# Mutating a nanobody against the sulfur relay protein TusB/DsrH

A phenylalanine sits in a loop near the C terminus of TusB/DsrH, a sulfur relay protein from Pasteurellaceae, just past a helix bearing lysine, leucine and alanine. This protein was the target for a nanobody whose three binding loops, CDR1 to CDR3, were mutated. All structures and binding effects described here were computed, and none was tested by experiment.

Target sequence: MLYTLSKAQYDKQELTTLLAQLQPTDALLLWQDGVLQAVKNPQLFTNRENVVALAQDLQARNLTTTVKTISLEQAVKLTEAFYPQMSL

Starting nanobody: EVQLVESGGGLVQPGGSLRLSCAASGFSIEDRVISWVRQAPGKGLEWIGRIVDGIIIQYNPSLKSLVTISRDNSKNTLYLQMNSLRAEDTATYYCATRSRVRRNPLDFDYWGQGTTVTVSS

Here is the predicted structure of the unmutated complex.
């Protein structure tokens, strides 16, 4: 399953629970305002190969992160490759 | 026509290392889900890991410390590096593919013929 985070604010406990429940075949995409989570809670995403952030949304917000970034073209491929998806 | 050809299997001593290759034809490895799977003699299929459209690499947690998946897009080839091999890693190793990610990591449209790895003294 692909999970997408698009909101600027999330309950930290809810994020921690989501990340603990990810299966090895799941992925997490941070995009839109959701890229703020990579900056607000960087320790939650450290060493997570299945977590990616949309580079253009980071650039638009003048943000930097150690989370793996992907292009818009790659994000489209990722959303087409996974089924089902869940927006949070 | 979609084809996958595994190679690089053989006899290796316990503690040794081996790199397997999966040469793909009929599709780009950047456009499909390609997995490594193994089957020990008399056992069921075990998912090792996969690459999703060349973007994300995912591993079975029980094997993650022992294996590394990589690719060479110019050769359209996926690799499985295995280290610190034990007798229990004796198996036939397959690469397998499909167009989309499914919840069952063993649900594939196409399979290679397999390459056999034997870990023995």

Numbering runs sequentially along each chain rather than following an antibody scheme. Each variant was made from, and compared with, the best design so far.

## Aspartate in place of Glu30, valine in place of Asp53

The starting nanobody had no reliable modeled placement, so neither Glu30 in CDR1 nor Asp53 in CDR2 had assignable contacts. With aspartate at 30 and valine at 53, the binder was predicted to bind far more avidly, and both mutations were carried forward.

Val53 rested against the target's Lys77, Leu78 and Ala81, while Asp30 only grazed Lys77. A nonpolar side chain plausibly suited this helical surface better than a carboxylate, which is costly to bury, although the mutations were not tested separately.

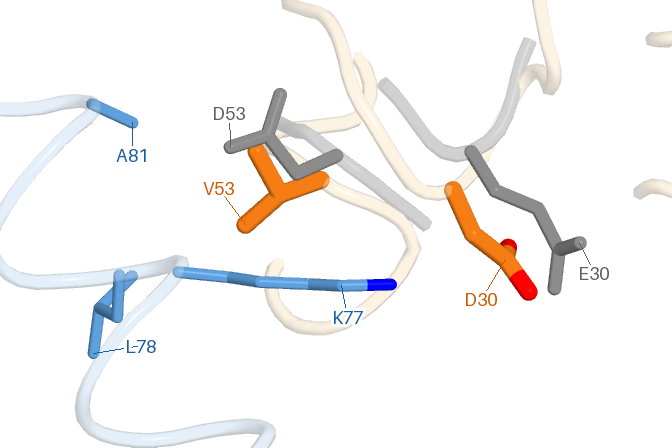
Valine in place of Asp53 and aspartate in place of Glu30, with old side chains gray, new ones orange, and target Lys77, Leu78 and Ala81 blue. The close-ups each come from a single predicted structure, whose polar contacts are dashed; the discussion ignores those that don't recur across predictions.

## Phenylalanine in place of Ile55, leucine in place of Arg100

Ile55 in CDR2 touched target Gln74 and made a backbone hydrogen bond to target Lys68; Arg100 in CDR3 lay against target Ala81. Per the model, the two mutations probably impaired recognition, and they were dropped.

Phe55 added packing against target Lys68, Ile70 and Leu78, and Leu100 still met Ala81. However, binder Val53 lost target Leu78, and binder Val101 lost its backbone hydrogen bond to Ala81. The ring may have won its contacts by displacing its neighbors.

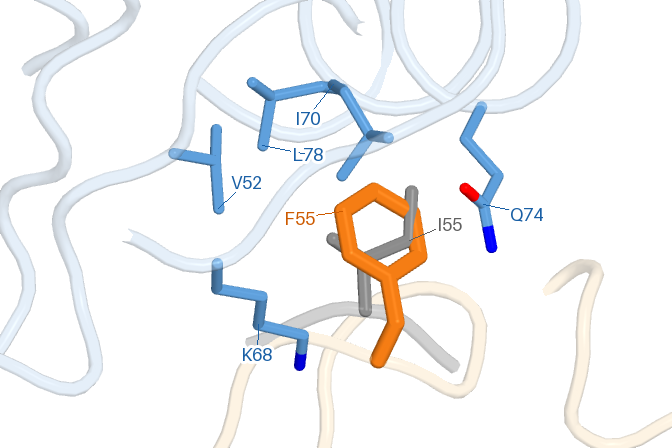
Phenylalanine in place of Ile55, with target Lys68, Ile70, Gln74 and Leu78.

## Threonine in place of Asp30, leucine in place of Val52

Binder Asp30 brushed target Lys77, and the binder's Val52, in CDR2, leaned on the target's loop phenylalanine, Phe82. Threonine and leucine at these positions strongly disfavored predicted binding and were discarded.

No dependable complex emerged. Leucine is longer than valine and branches farther from the backbone, so it may have fitted poorly beside Phe82, though the threonine could also have contributed.

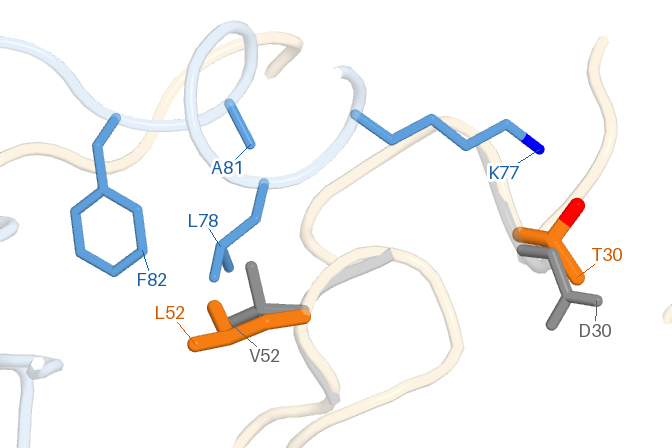
Leucine in place of binder Val52 and threonine in place of Asp30, with target Lys77, Leu78, Ala81 and Phe82.

## Threonine in place of Gln58, tryptophan in place of Arg100

Gln58 in CDR2 touched target Thr25 and hydrogen-bonded to the backbone of target Asp26, while binder Arg100 met target Ala81. With both mutations, the binder was expected to bind less avidly, so neither was kept.

The model could not settle on a placement. Threonine may have been too short to reach the target backbone, or tryptophan too bulky beside Ala81.

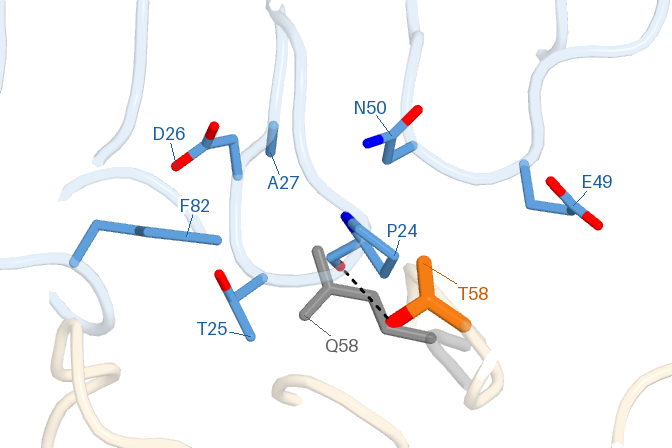
Threonine in place of Gln58, with target Pro24, Thr25 and Asp26.

## Tyrosine in place of both Ile56 and Val101

Ile56 in CDR2 nestled against the target's Asn50, Val52 and Leu78. Val101 in CDR3 touched target Ala81 and Phe82 and shared a backbone hydrogen bond with Ala81. Per the model, the two tyrosines probably weakened recognition, and the best design so far stood.

Tyr56 lay against target Glu49 and Asn50, away from the nonpolar residues, and Tyr101 merely skimmed target Glu80, without the hydrogen bond. One or both rings probably failed to fit where the smaller aliphatic side chains had sat.

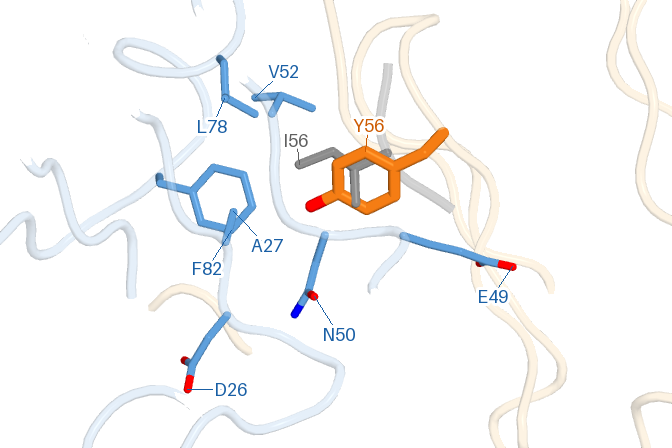
Tyrosine in place of Ile56, with target Glu49, Asn50, Val52 and Leu78.

## Serine in place of Val52

The binder's Val52, which contacted target Phe82, was now changed alone. Serine at this position heavily disfavored binding in the model and was not retained.

The nanobody no longer docked convincingly. A small polar serine would offer little nonpolar surface to an aromatic ring. Together with the leucine variant, this suggested a need for both valine's hydrophobicity and, less certainly, its compact shape.

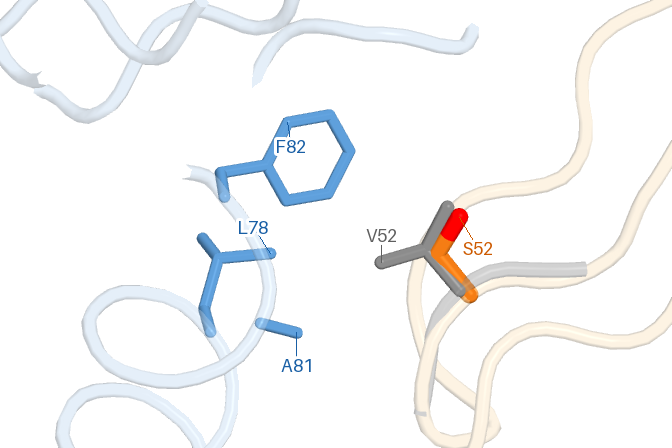
Serine in place of binder Val52, with target Leu78, Ala81 and Phe82.

## Lysine in place of both Asp31 and Ile57

Asp31 in CDR1 formed a salt bridge with target Lys77, and Ile57 in CDR2 scarcely reached target Glu49. With two lysines, the binder was predicted to bind much as before, and the variant was not adopted.

Lys31 found no stable partner, Lys57 only brushed Glu49, and binder Asp30 gained a backbone hydrogen bond to Lys77. That bond may have compensated, or the salt bridge may have been worth little, as is common when such pairs are exposed to water.

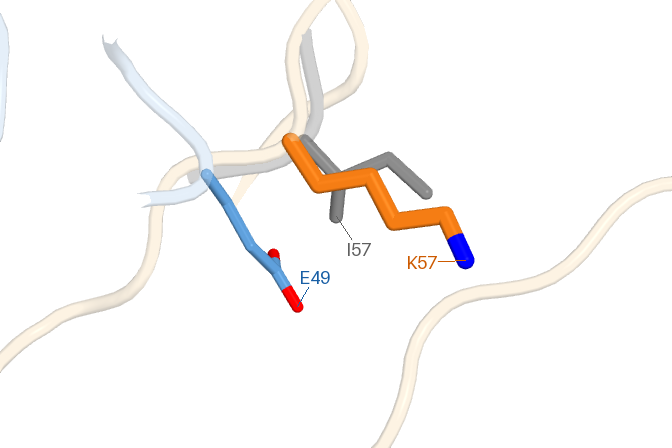
Lysine in place of Ile57, with target Glu49.

## Glutamate in place of Asp30, threonine in place of Ile57

Binder Asp30 and Ile57 made only glancing contact with target Lys77 and Glu49, respectively. Per the model, these mutations probably left recognition intact; neither was carried forward.

Glu30 still grazed Lys77, and Thr57 lightly touched target Glu49 and Asn50. Both positions seemed tolerant. Since this variant restored the original Glu30 without evident cost, Val53 looked the likelier source of the first gain.

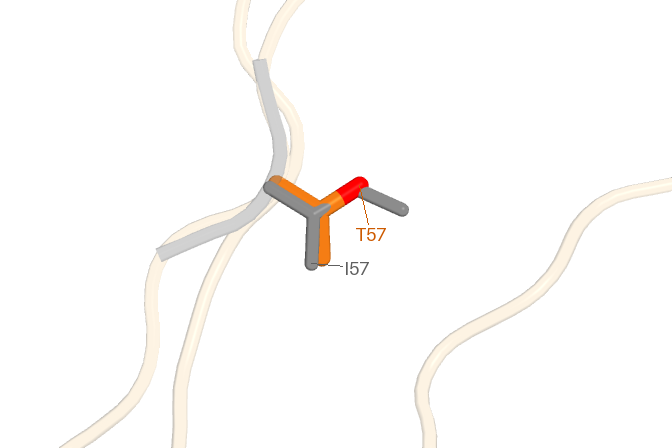
Threonine in place of Ile57, with no target residue near enough to be drawn.

## Alanine in place of Arg98

Arg98 in CDR3 had no lasting contact with the target. Alanine at this position favored predicted binding, and the variant became the best design so far.

Ala98 had no lasting contact either, so the contacts did not explain the gain. Removing a long, charged side chain might have helped CDR3 adopt a suitable shape.

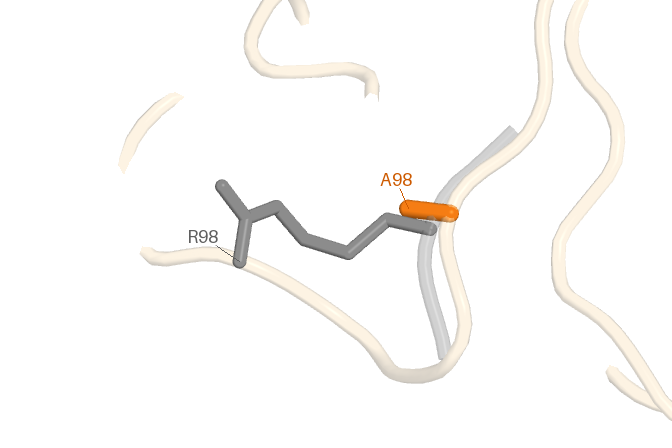
Alanine in place of Arg98, with no target residue close enough to show.

## Glutamate in place of Asp30, glycine in place of Val53

Binder Asp30 skimmed target Lys77, while Val53 covered target Lys77, Leu78 and Ala81. With glutamate and glycine, the binder was expected to bind far less avidly, and the pair was rejected.

Glu30 formed a salt bridge with Lys77, but Gly53 retained only a faint touch on that lysine. Glycine removed the side chain that met the helix and may also have loosened CDR2, losses that the new charge pair apparently could not offset.

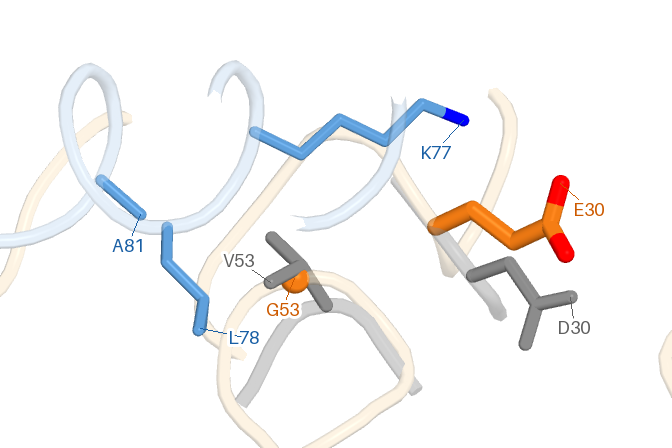
Glycine in place of Val53 and glutamate in place of Asp30, with target Lys77, Leu78 and Ala81.

## Glutamate in place of Asp30, phenylalanine in place of Val53

Again the binder began with Asp30 grazing target Lys77 and Val53 seated on the helix. Per the model, this pair probably left recognition about the same, so Asp30 and Val53 stayed.

Glu30 made a backbone hydrogen bond to Lys77, Phe53 lay against target Lys77 and Ala81, and binder Ile55 picked up target Leu78. This variant differed from the preceding one only at position 53, suggesting that a nonpolar side chain there mattered more than its exact size.

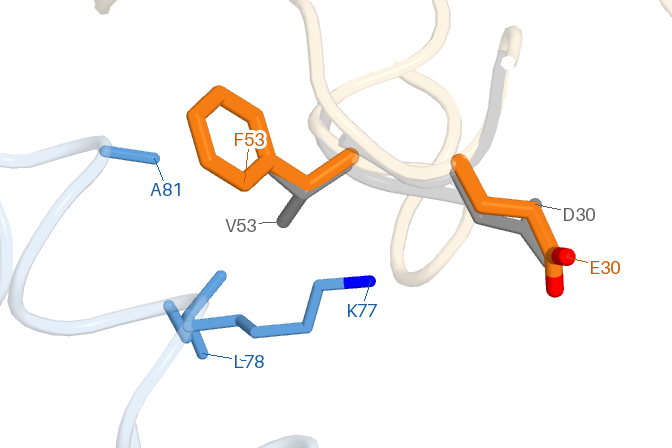
Phenylalanine in place of Val53 and glutamate in place of Asp30, with target Lys77, Leu78 and Ala81.

## Alanine in place of Ile56

Binder Ile56 spanned the target's Val52, on a strand, and Leu78, on the helix. Alanine here disfavored computed binding, and isoleucine was retained.

Ala56 hardly reached target Glu49 and Leu78. A methyl group was probably too small to cover this nonpolar patch, which the larger tyrosine had also missed.

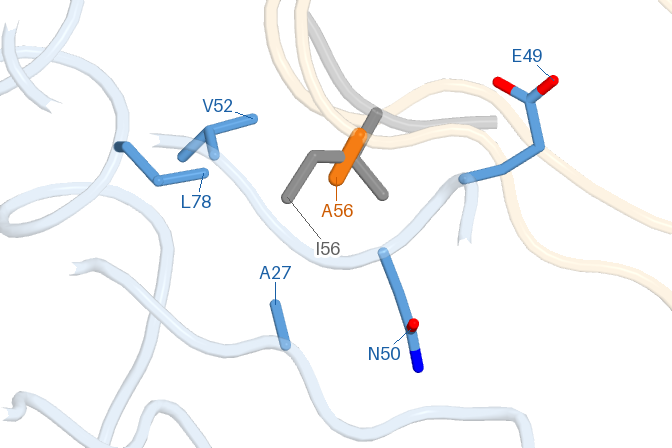
Alanine in place of Ile56, with target Glu49, Val52 and Leu78.

## Lysine in place of Arg50, isoleucine in place of Val101

Arg50 in CDR2 lay against target Thr25 and hydrogen-bonded to its backbone; binder Val101 engaged target Ala81 and Phe82. With these conservative mutations, the binder was predicted to bind less avidly, and both were set aside.

Lys50 made no persistent contact. Ile101 kept the backbone hydrogen bond and the contact with Phe82 but lost its packing against Ala81, as did binder Val53. Lysine may have lacked arginine's reach and bonding geometry, or isoleucine's extra carbon may have shifted the fit.

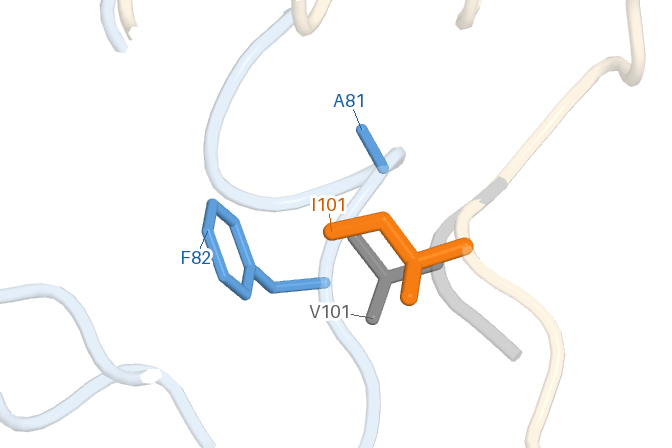
Isoleucine in place of Val101, with target Ala81 and Phe82.

## Threonine in place of Ile55, valine in place of Arg100

Binder Ile55 contacted target Lys68 and Gln74, and Arg100 touched target Ala81. Per the model, the mutations probably impaired recognition, leaving the best design so far unchanged.

Both new residues preserved those contacts, yet binder Val53 and Ile56 lost target Leu78, with Ile56 gaining target Phe82. As in the earlier variant at these positions, the cost may have arisen through neighboring residues.

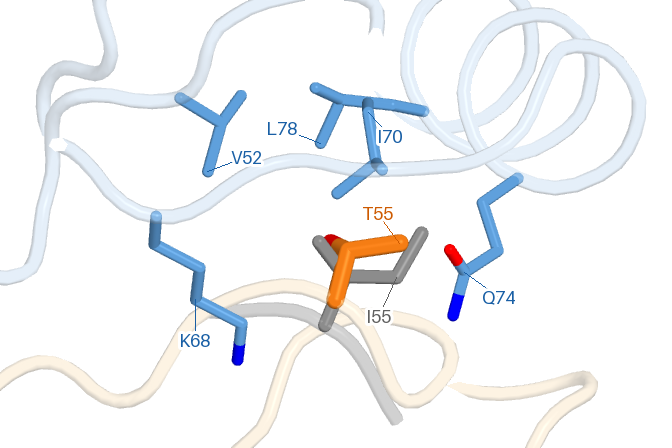
Threonine in place of Ile55, with target Lys68, Gln74 and Leu78.

## Asparagine in place of Gln58, glutamate in place of Tyr59

Binder Gln58 hydrogen-bonded to the backbone of target Thr25 and Asp26, while its CDR2 neighbor Tyr59 brushed target Pro24 and Glu49. The two mutations favored predicted binding and were carried forward.

Asn58 bonded to the backbone of Pro24 and Asp26 and packed against Pro24 and Thr25. Binder Ile55 gained target Val52 and Leu78, and Ile56 gained target Ala27, although Val53 lost target Ala81. The shorter amide may have drawn CDR2 closer, despite Glu59 lying near the similarly charged Glu49, but neither mutation was tested alone.

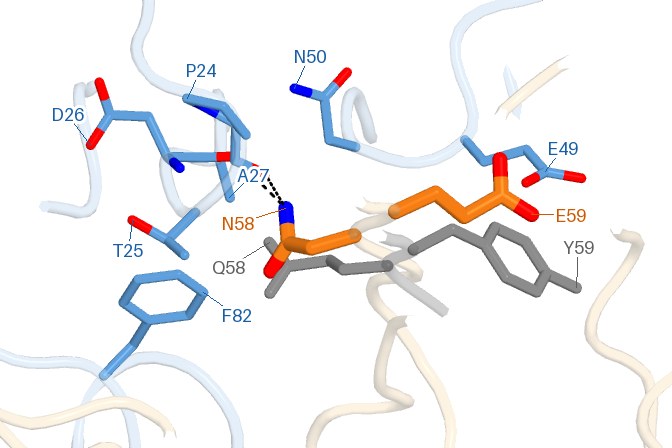
Asparagine in place of Gln58 and glutamate in place of Tyr59, with target Pro24, Thr25, Asp26 and Glu49.

## Glycine in place of Val53, arginine in place of Pro105

Binder Val53 rested on target Lys77 and Leu78, whereas Pro105 in CDR3 had no steady partner. With glycine and arginine, the binder was expected to bind far less avidly, and neither was kept.

No trustworthy placement remained. This echoed the earlier glycine variant and pointed to lost helix packing, though removing proline may also have changed CDR3's shape.

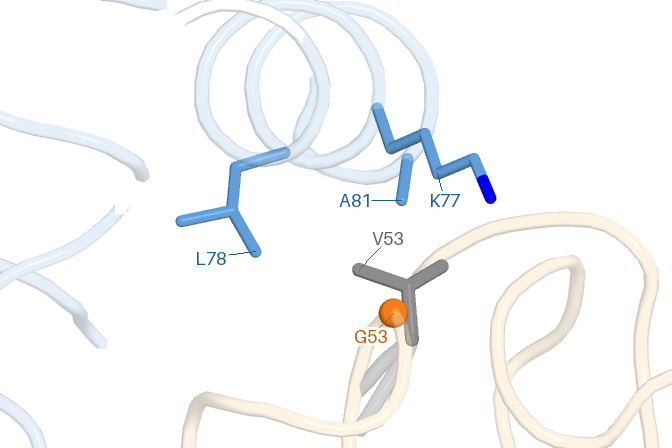
Glycine in place of Val53, with target Lys77, Leu78 and Ala81.

## The resulting design and the target's preferences

The best design overall carried aspartate in place of Glu30, valine in place of Asp53, asparagine in place of Gln58, glutamate in place of Tyr59 and alanine in place of Arg98. Its interface was modeled with confidence, and its predicted binding was far better than at the start.

Final nanobody: EVQLVESGGGLVQPGGSLRLSCAASGFSIDDRVISWVRQAPGKGLEWIGRIVVGIIINENPSLKSLVTISRDNSKNTLYLQMNSLRAEDTATYYCATASRVRRNPLDFDYWGQGTTVTVSS

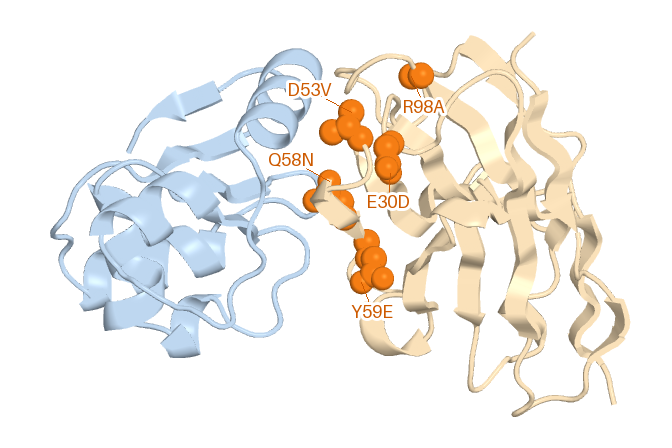
The whole final complex, with the target pale blue, the binder pale orange, and side chains that differ from the start as orange spheres.

The predictions favored a nonpolar CDR2 surface against the target's helix and Phe82: valine at binder position 52, valine or phenylalanine at 53, and isoleucine at 56 and probably 55. Around it, they favored designs with hydrogen bonds to the target backbone, from binder Arg50 and Asn58 to the loop around target Thr25, and from the backbone of binder Val101 to target Ala81. Alanine was preferred to arginine at binder position 98, while positions 30, 31 and 57 appeared permissive.

On the binder, the predictions argued against glycine at 53, serine at 52 and alanine at 56. Less certainly, because those mutations came in pairs, they also disfavored larger side chains at 52, 55, 56 and 101 and nonpolar replacements for Arg100. Overall, they favored preserving the nonpolar fit around target Leu78 and Phe82 over adding salt bridges at its edge.